# Side-chain substitutions in a minibinder against a bacterial DUF503 protein

A serine stands out among the valines and alanines on the strands of the target, a bacterial DUF503 domain-containing protein, offering a hydroxyl on a largely nonpolar face. The starting design, a 78-residue minibinder, covered these strands with its third and fourth helices, while its C-terminal loop reached a target helix bearing lysines and arginines. All structures and outcomes here were computed rather than measured, and real binding may differ.

Target sequence: MSAARVAVGTVEIHLPGVGSLKGKRHALKGLKEKLRHRFEISVAEVDHQDSWQRSTLALACVSADSRHANEVISKALDFIEDNVDGYVIDVQVEIL

Starting binder sequence: MSRRERVEEIAREFIEHLEDEEAKREMKEALEEEGPVGFFRVMVAIFAANPKMELSDEAVEKLAEFHRVAGGELAELQ

The two are predicted to dock like this:
């Protein structure tokens, strides 16, 4: 598809170095701030809010330019993998 | 109006441009119960489950406005 305008994705991550919910929220806040500064996306934690070592982040990108939304969300997911203090367990992306 | 109120209004306008009545109801309920974060969570879940859903130009424009006004940090809106 060459005309994607909306991309959504989820990423599940493992944070083995985190020892409290407060520590997780602090680490995720930093990651989300970096994402928003680098990419035109919206991001939020949508699952595992009560777990120290797991999180599911949801991302969305909207663009009027063909292919741009897919490129942005793909780069944002790569950024998460390169910058999380932990591991990416699963990634799902859908283009609308 | 406050930034949160603007974001909530934009979300409601986006929802009204959808044709799927169940999706509209779920997003409205999440917006009322959990604010913009709930709306976002439900929207992403619905889009992930329905990759063939078509969005009108108006819906896409409202979602783009949502992104611009919310600034990407939904949990900090007050």
């Amino acid at each position: 598809m060459s005309a994607a305008r909306v991309a959504v994705g989820t990423v599940e991550i493992h944070l083995p170095g985190v020892g409290s919910l407060k520590g997780k929220r602090h680490a995720l806040k930093g990651l989300k701030e970096k994402l928003r500064h680098r990419f035109e996306i919206s991001v939020a934690e949508v699952d595992h809010q009560d777990s120290w070592q797991r999180s599911t982040l949801a991302l969305a990108c909207v663009s009027a330019d063909s292919r741009h939304a897919n490129e942005v969300i793909s780069k944002a997911l790569d950024f998460i993998e390169d910058n999380v203090d932990g591991y990416v367990i699963d990634v799902q992306v859908e283009i609308l | 109006m406050s930034r949160r109120e603007r974001v909530e209004e934009i979300a409601r306008e986006f929802i009204e441009h959808l044709e799927d009545e169940e999706a509209k109801r779920e997003m409205k309920e999440a917006l009322e119960e959990e604010g913009p974060v709930g709306f976002f969570r439900v929207m992403v879940a619905i889009f992930a489950a329905n990759p063939k859903m078509e969005l009108s130009d108006e819906a896409v424009e409202k979602l783009a406005e949502f992104h611009r006004v919310a600034g990407g940090e939904l949990a900090e809106l007050q």

Every substitution was made in the binder, and each mutant was compared with its parent, the best design up to that point.

## 1. Glu76→Lys

Glu76→Lys, in the C-terminal loop, was predicted to be deleterious and was dropped. The glutamate had formed a salt bridge with target Lys29, although it also lay near target Glu33. The mutant could not be placed reliably on the target, so repulsion between the two lysines is only a plausible explanation.

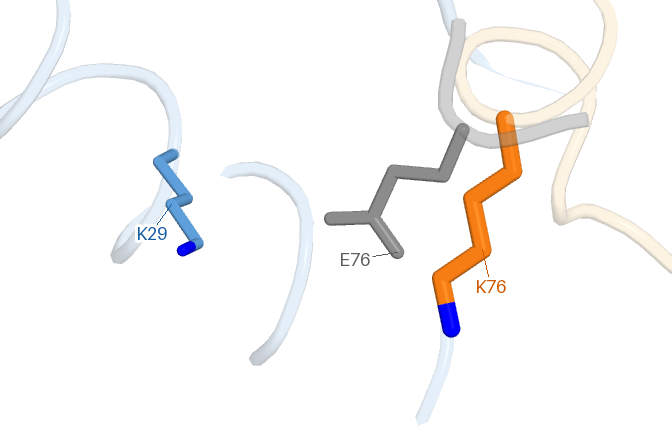
Glu76→Lys beside target Lys29, with the old side chain in gray, the new one in orange and the target in blue. In every panel, a dashed line is a polar contact in that particular model; a bond that most other predictions lack is treated as absent in the text.

## 2. Ala48→Leu

With Ala48→Leu in helix 3, the design was far superior by the score and became the parent. Alanine had only grazed target Val8 and Glu94, whereas leucine lay against target Val8, Thr10, Gln92, Val93 and Glu94. The longer hydrophobic side chain probably covered strand surface that a methyl group could not reach. Elsewhere, binder His67 stopped packing against target Ser42, and binder Glu76 was no longer close to target Glu33.

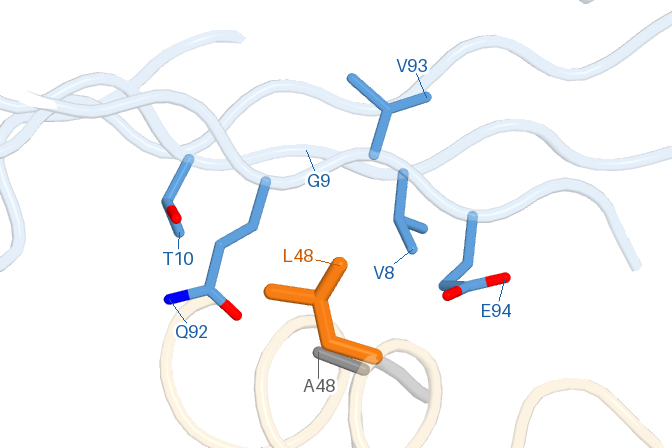
Ala48→Leu with target Val8, Thr10, Gln92, Val93 and Glu94.

## 3. Phe40→Tyr

The helix 3 substitution Phe40→Tyr was predicted to be strongly deleterious, and the parent stayed. Phenylalanine had rested in the middle of the site, across target Ser42, Val43, Ala44, Ala58, Leu59 and Ala60. No dependable arrangement emerged for the mutant. Tyrosine differs only by a hydroxyl, which may have been costly to accommodate in this closely packed patch.

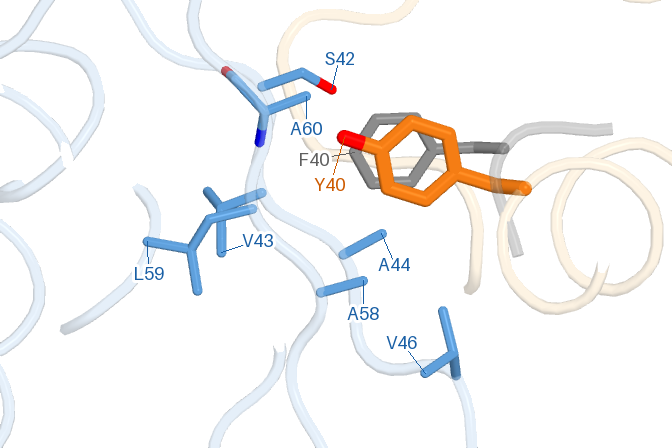
Phe40→Tyr with target Ser42 to Ala44 and Ala58 to Ala60.

## 4. Phe47→Val + His67→Ser

Combining Phe47→Val in helix 3 with His67→Ser in helix 4 gave a mutant far inferior by the score, and neither was kept. Valine still touched target Val8 and Leu96, but binder Leu55 lost contact with target Val6. Serine preserved the hydrogen bond to target Ser42 while giving up histidine's packing against target Glu40 and Ile41 and its bond to the Ile41 backbone. Both side chains shrank, and either could have caused the decline.

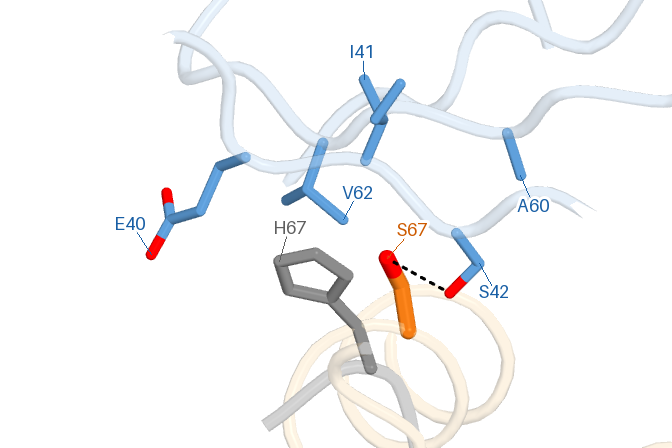
His67→Ser with target Glu40, Ile41, Ser42 and Val62.

## 5. Phe40→Ile

Phe40→Ile was far inferior to the parent by the score and was set aside. Where the ring had spanned two target strands, isoleucine only brushed target Ala44 and Ala58. Hydrophobicity alone was apparently insufficient here, since a shorter, branched side chain lacks the reach and flat face of phenylalanine.

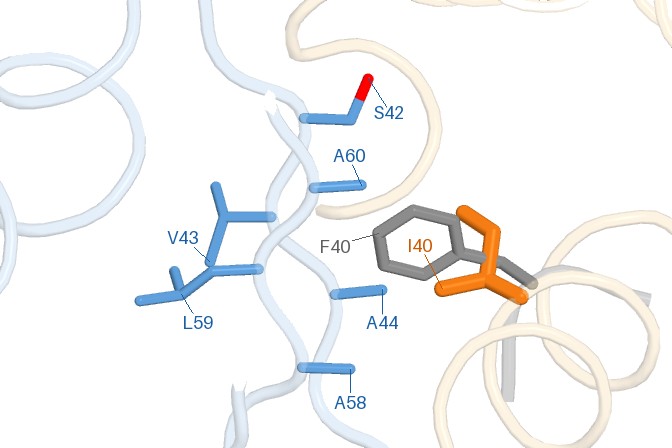
Phe40→Ile with target Ser42 to Ala44 and Ala58 to Ala60.

## 6. Val44→Asn + Ser56→Gln

The prediction for Val44→Asn + Ser56→Gln was strongly deleterious, so the parent was retained. In helix 3, valine had packed against target Val8 and Ala58. Asparagine kept the Ala58 contact and hydrogen-bonded to the backbone of target Gly9 and Leu59, but lost Val8. Loop position 56 had no lasting target contact with either side chain. Burying a polar amide seems the likelier cause, though the substitutions were not tested separately.

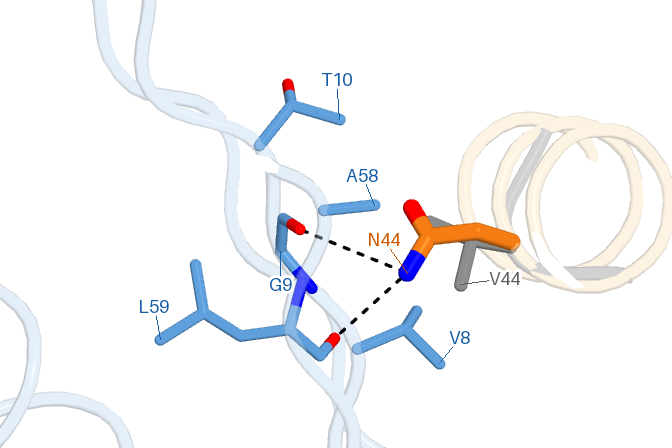
Val44→Asn with target Val8, Gly9, Ala58 and Leu59.

## 7. Leu74→Arg

In the C-terminal loop, Leu74→Arg was inferior by the score and was discarded. Leucine had leaned on target Ala44, while arginine found no stable partner. The salt bridge to target Arg36 passed from binder Glu73 to Glu76, and binder His67 lost its bond to the backbone of target Ile41. Removing a hydrophobic anchor may have let the loop shift.

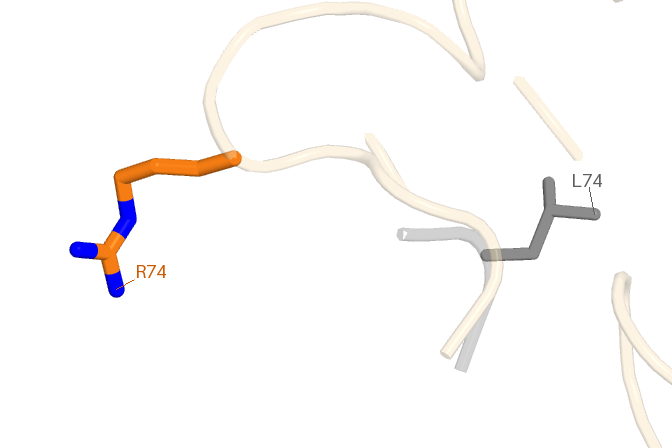
Leu74→Arg, with the old binder laid onto the new pose and no target residue near enough to draw.

## 8. Met53→Arg

Met53→Arg, in the loop between helices 3 and 4, was predicted to be deleterious, and methionine remained. Both side chains made only glancing contact with target Leu96. The substitution added a positive charge at the rim of the interface, but the contacts did not explain the result.

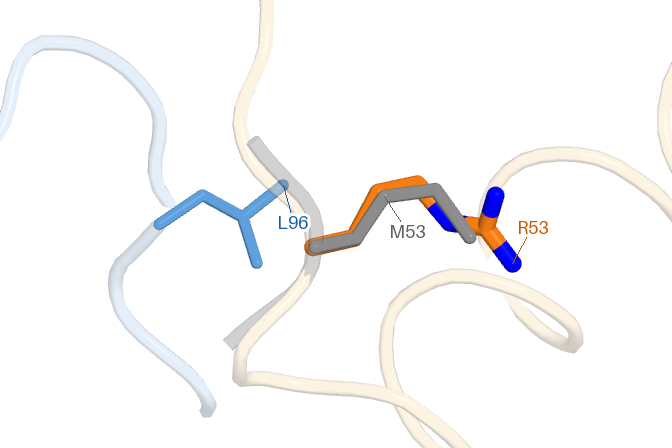
Met53→Arg beside target Leu96.

## 9. Ala64→Val

Ala64→Val in helix 4 was predicted to be neutral and was not carried forward. Valine packed against target Val62 just as alanine had. Binder Gly72 gained a hydrogen bond from its backbone to target Arg36, while binder His67 lost its bond to the backbone of target Ile41. The extra bulk seemed to be tolerated without reaching anything new.

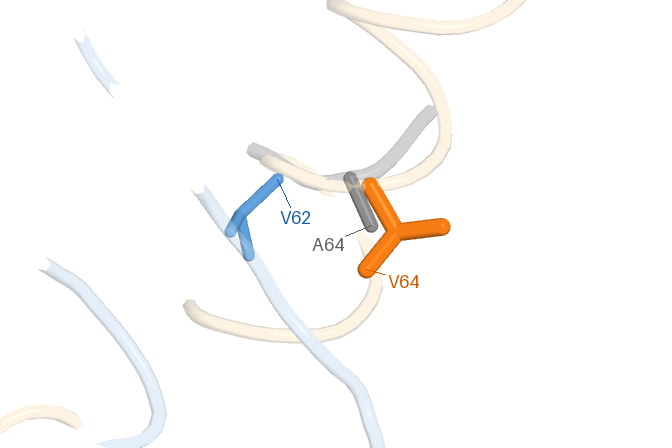
Ala64→Val beside target Val62.

## 10. His67→Gln + Ala75→Asp

The double mutant His67→Gln + Ala75→Asp was superior by the score and replaced the parent. Histidine had hydrogen-bonded to target Ser42 and the backbone of target Ile41. Glutamine bonded instead to the backbone of target Glu40 and Val62, and packed against Ile41 and Val62.

In the loop, alanine had made no consistent contact. Aspartate formed a salt bridge with target Lys32, touched target Ala44 and hydrogen-bonded to the backbone of target Glu45. Both new side chains found suitable polar partners, so the gain could not be assigned to either alone.

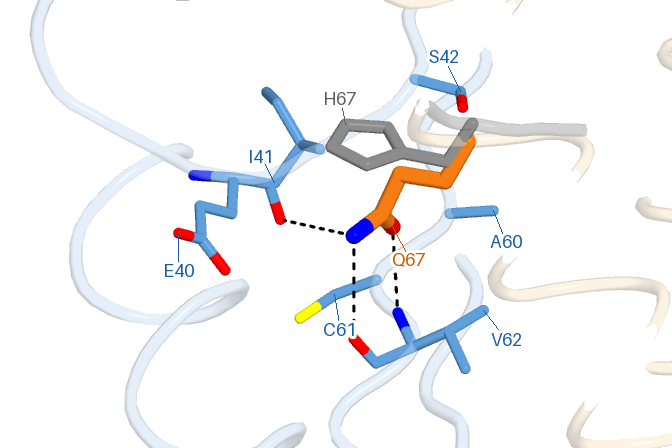
His67→Gln with target Glu40, Ile41, Ser42 and Val62.

## 11. Val44→Trp + Gln67→Thr

Together, Val44→Trp + Gln67→Thr were predicted to be strongly deleterious, and both were dropped. Valine had fitted against target Val8 and Ala58, and glutamine had reached the backbone of target Glu40 and Val62. The mutant's placement was too uncertain to read contacts from. Tryptophan may have been too bulky, threonine too short, or both.

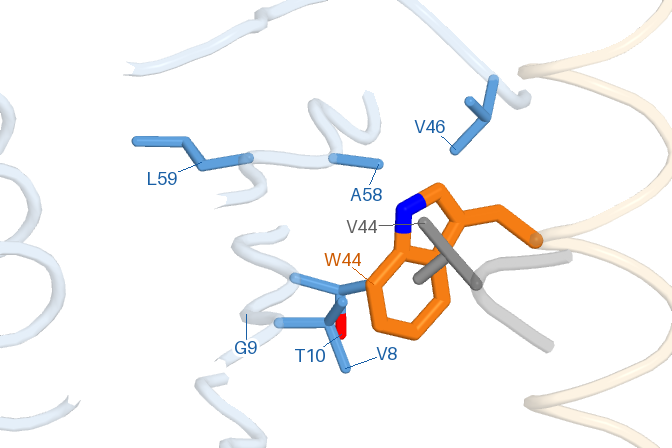
Val44→Trp with target Val8, Thr10, Val46 and Ala58.

## 12. Arg41→Lys

Arg41→Lys in helix 3 left the score about level, and arginine stayed. Both residues lay against target Val46, and lysine added a hydrogen bond to its backbone. The aliphatic stretch common to both side chains probably supplied the useful contact, with little to gain from the extra bond.

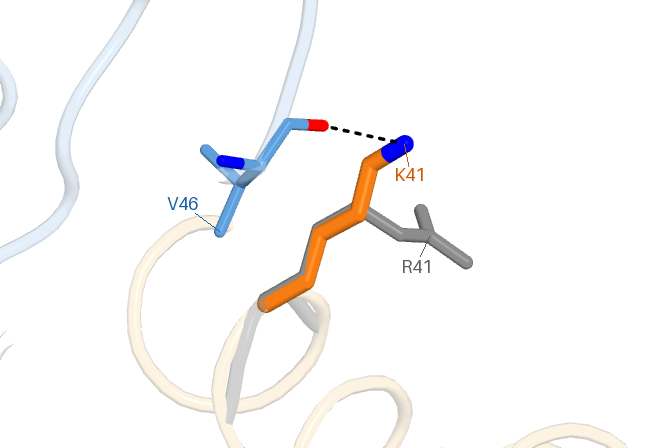
Arg41→Lys beside target Val46.

## 13. Asp75→Lys

The charge reversal Asp75→Lys was inferior by the score and was not kept. It removed the salt bridge with target Lys32, the contact with target Ala44 and the bond to the backbone of target Glu45. The lysine sat near the like-charged target Arg25. This suggested that an acid suits this basic neighborhood, although it did not show how much aspartate had gained over alanine.

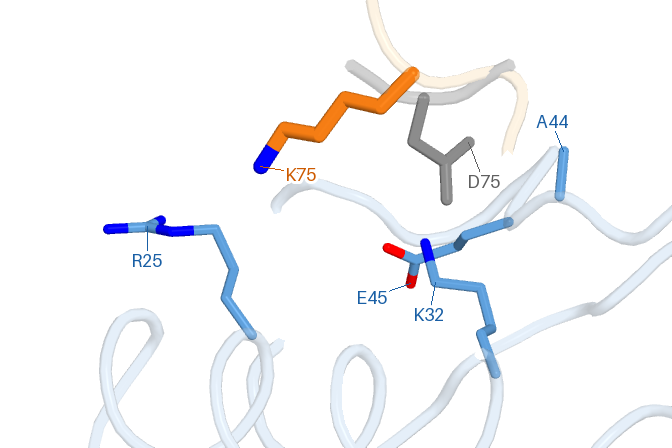
Asp75→Lys with target Arg25, Lys32, Ala44 and Glu45.

## 14. Asp57→Glu

At the start of helix 4, Asp57→Glu was predicted to be neutral, leaving the parent in place. Aspartate had formed a salt bridge with target Arg5, whereas glutamate merely skimmed target Ala3. That ion pair at the edge of the site apparently contributed little, as is common where water competes for the charges.

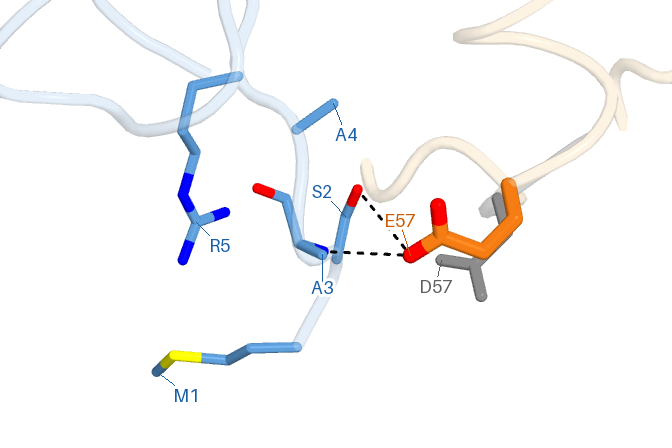
Asp57→Glu with target Met1 to Arg5.

## 15. Phe40→Tyr

Repeated on the parent carrying Gln67 and Asp75, Phe40→Tyr was inferior by the score, and phenylalanine was retained. The decline was smaller than before, and this time the contacts could be read. Tyrosine kept all of the ring's packing partners and added hydrogen bonds to target Ser42 and to the backbone of target Ser42 and Ala60. These bonds presumably did not repay the cost of stripping water from the hydroxyl and fitting it in.

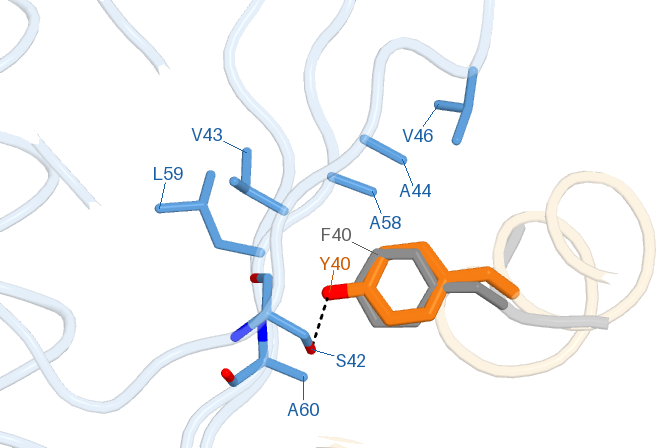
Phe40→Tyr with target Ser42, Ala44, Ala58, Ala60 and their neighbors.

## 16. Val42→Thr

Val42→Thr made no appreciable difference to the score and was not adopted. Neither side chain at this helix 3 position stayed in contact with the target, which probably explains why exchanging a methyl for a hydroxyl mattered so little.

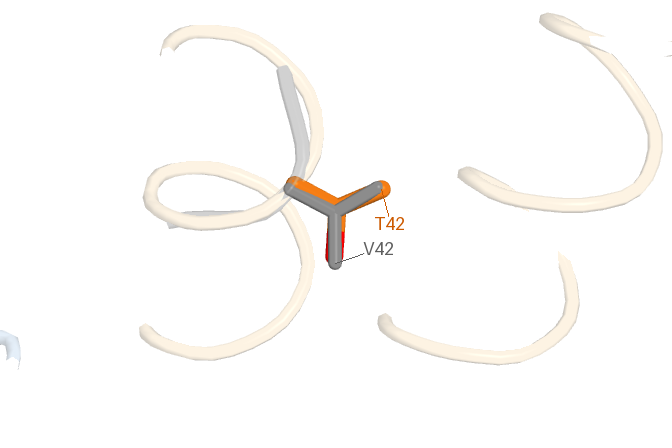
Val42→Thr, with no target residue near enough to draw.

## 17. Glu73→Asp

Shortening a loop side chain with Glu73→Asp was predicted to be beneficial, and the mutant became the parent. In the preceding parent, glutamate had hardly reached target Arg36. Aspartate instead packed against target Lys32 and formed a salt bridge with it. Binder Gly72 and Leu74 also gained backbone-to-backbone hydrogen bonds with target Val43, and binder Val37 came to rest on target Ala44. Since the charge was unchanged, the shorter side chain probably helped by letting the loop settle along the target strand.

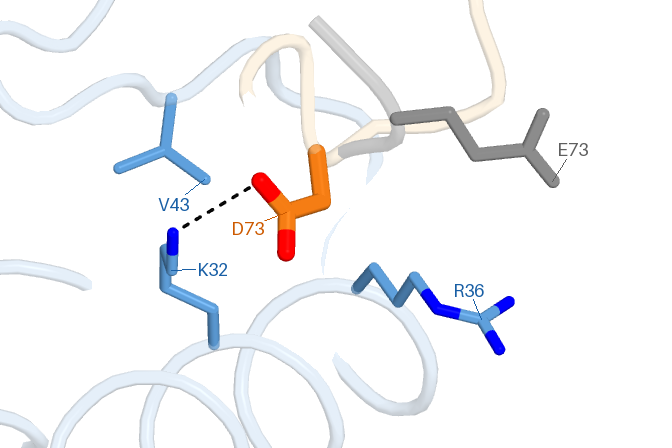
Glu73→Asp with target Lys32, Arg36 and Val43.

## 18. Ala64→Leu

For Ala64→Leu the prediction was neutral, and alanine was kept. Leucine met the same partner, target Val62, while binder Phe47 gained contact with target Val6. As with valine, a larger hydrophobic side chain seemed to fit here without offering an advantage.

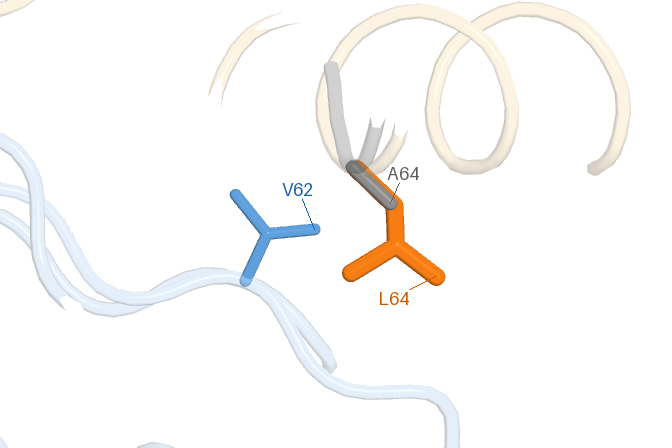
Ala64→Leu beside target Val62.

## The best design and what the target wants

The best design was mutant 17, carrying Ala48→Leu + His67→Gln + Glu73→Asp + Ala75→Asp. It was far superior to the starting design by the score, and its interface was predicted with confidence.

Final binder sequence: MSRRERVEEIAREFIEHLEDEEAKREMKEALEEEGPVGFFRVMVAIFLANPKMELSDEAVEKLAEFQRVAGGDLDELQ

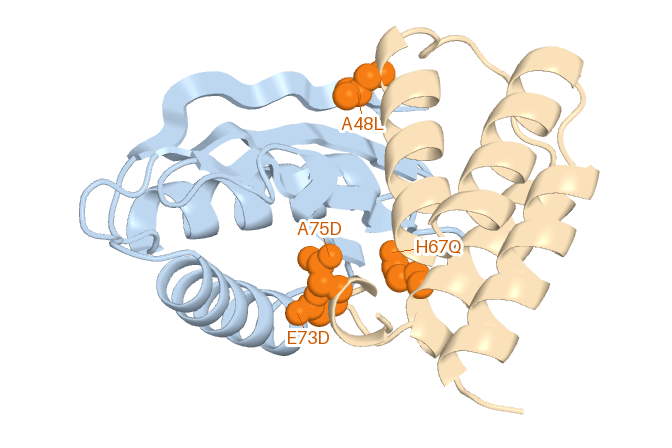
The whole final complex, with the target in pale blue, the binder in pale orange and the side chains that differ from the start as orange spheres.

The predictions favored a hydrophobic face on binder helix 3, sized to match the target's strands. Phe40 covered the patch around target Ala44 and Ala58, and Leu48, the largest single improvement, reached target Val8 and Gln92 to Glu94. Binder Val44 and Phe47 completed this face, though the evidence for a compact nonpolar residue at 44 and a large one at 47 came only from double mutants. On helix 4, Leu63 and Ala64 met target Val62, and Gln67, adopted together with Asp75, offered an amide that reached the target backbone.

In the binder's C-terminal loop, the predictions favored short acidic side chains at 73 and 75 facing target Lys32, with Leu74 between them resting on target Ala44 and the loop backbone paired with target Val43. Binder positions 41, 42 and 57 tolerated conservative changes, and 64 accepted larger aliphatic residues.

The predictions disfavored positive charge at binder positions 53, 74, 75 and 76, either tyrosine or isoleucine at 40, and probably polar or very bulky residues at 44. Extra hydrogen bonds did not rescue mutants with polar groups in the hydrophobic center, where the favored choice remained a well-fitting nonpolar side chain.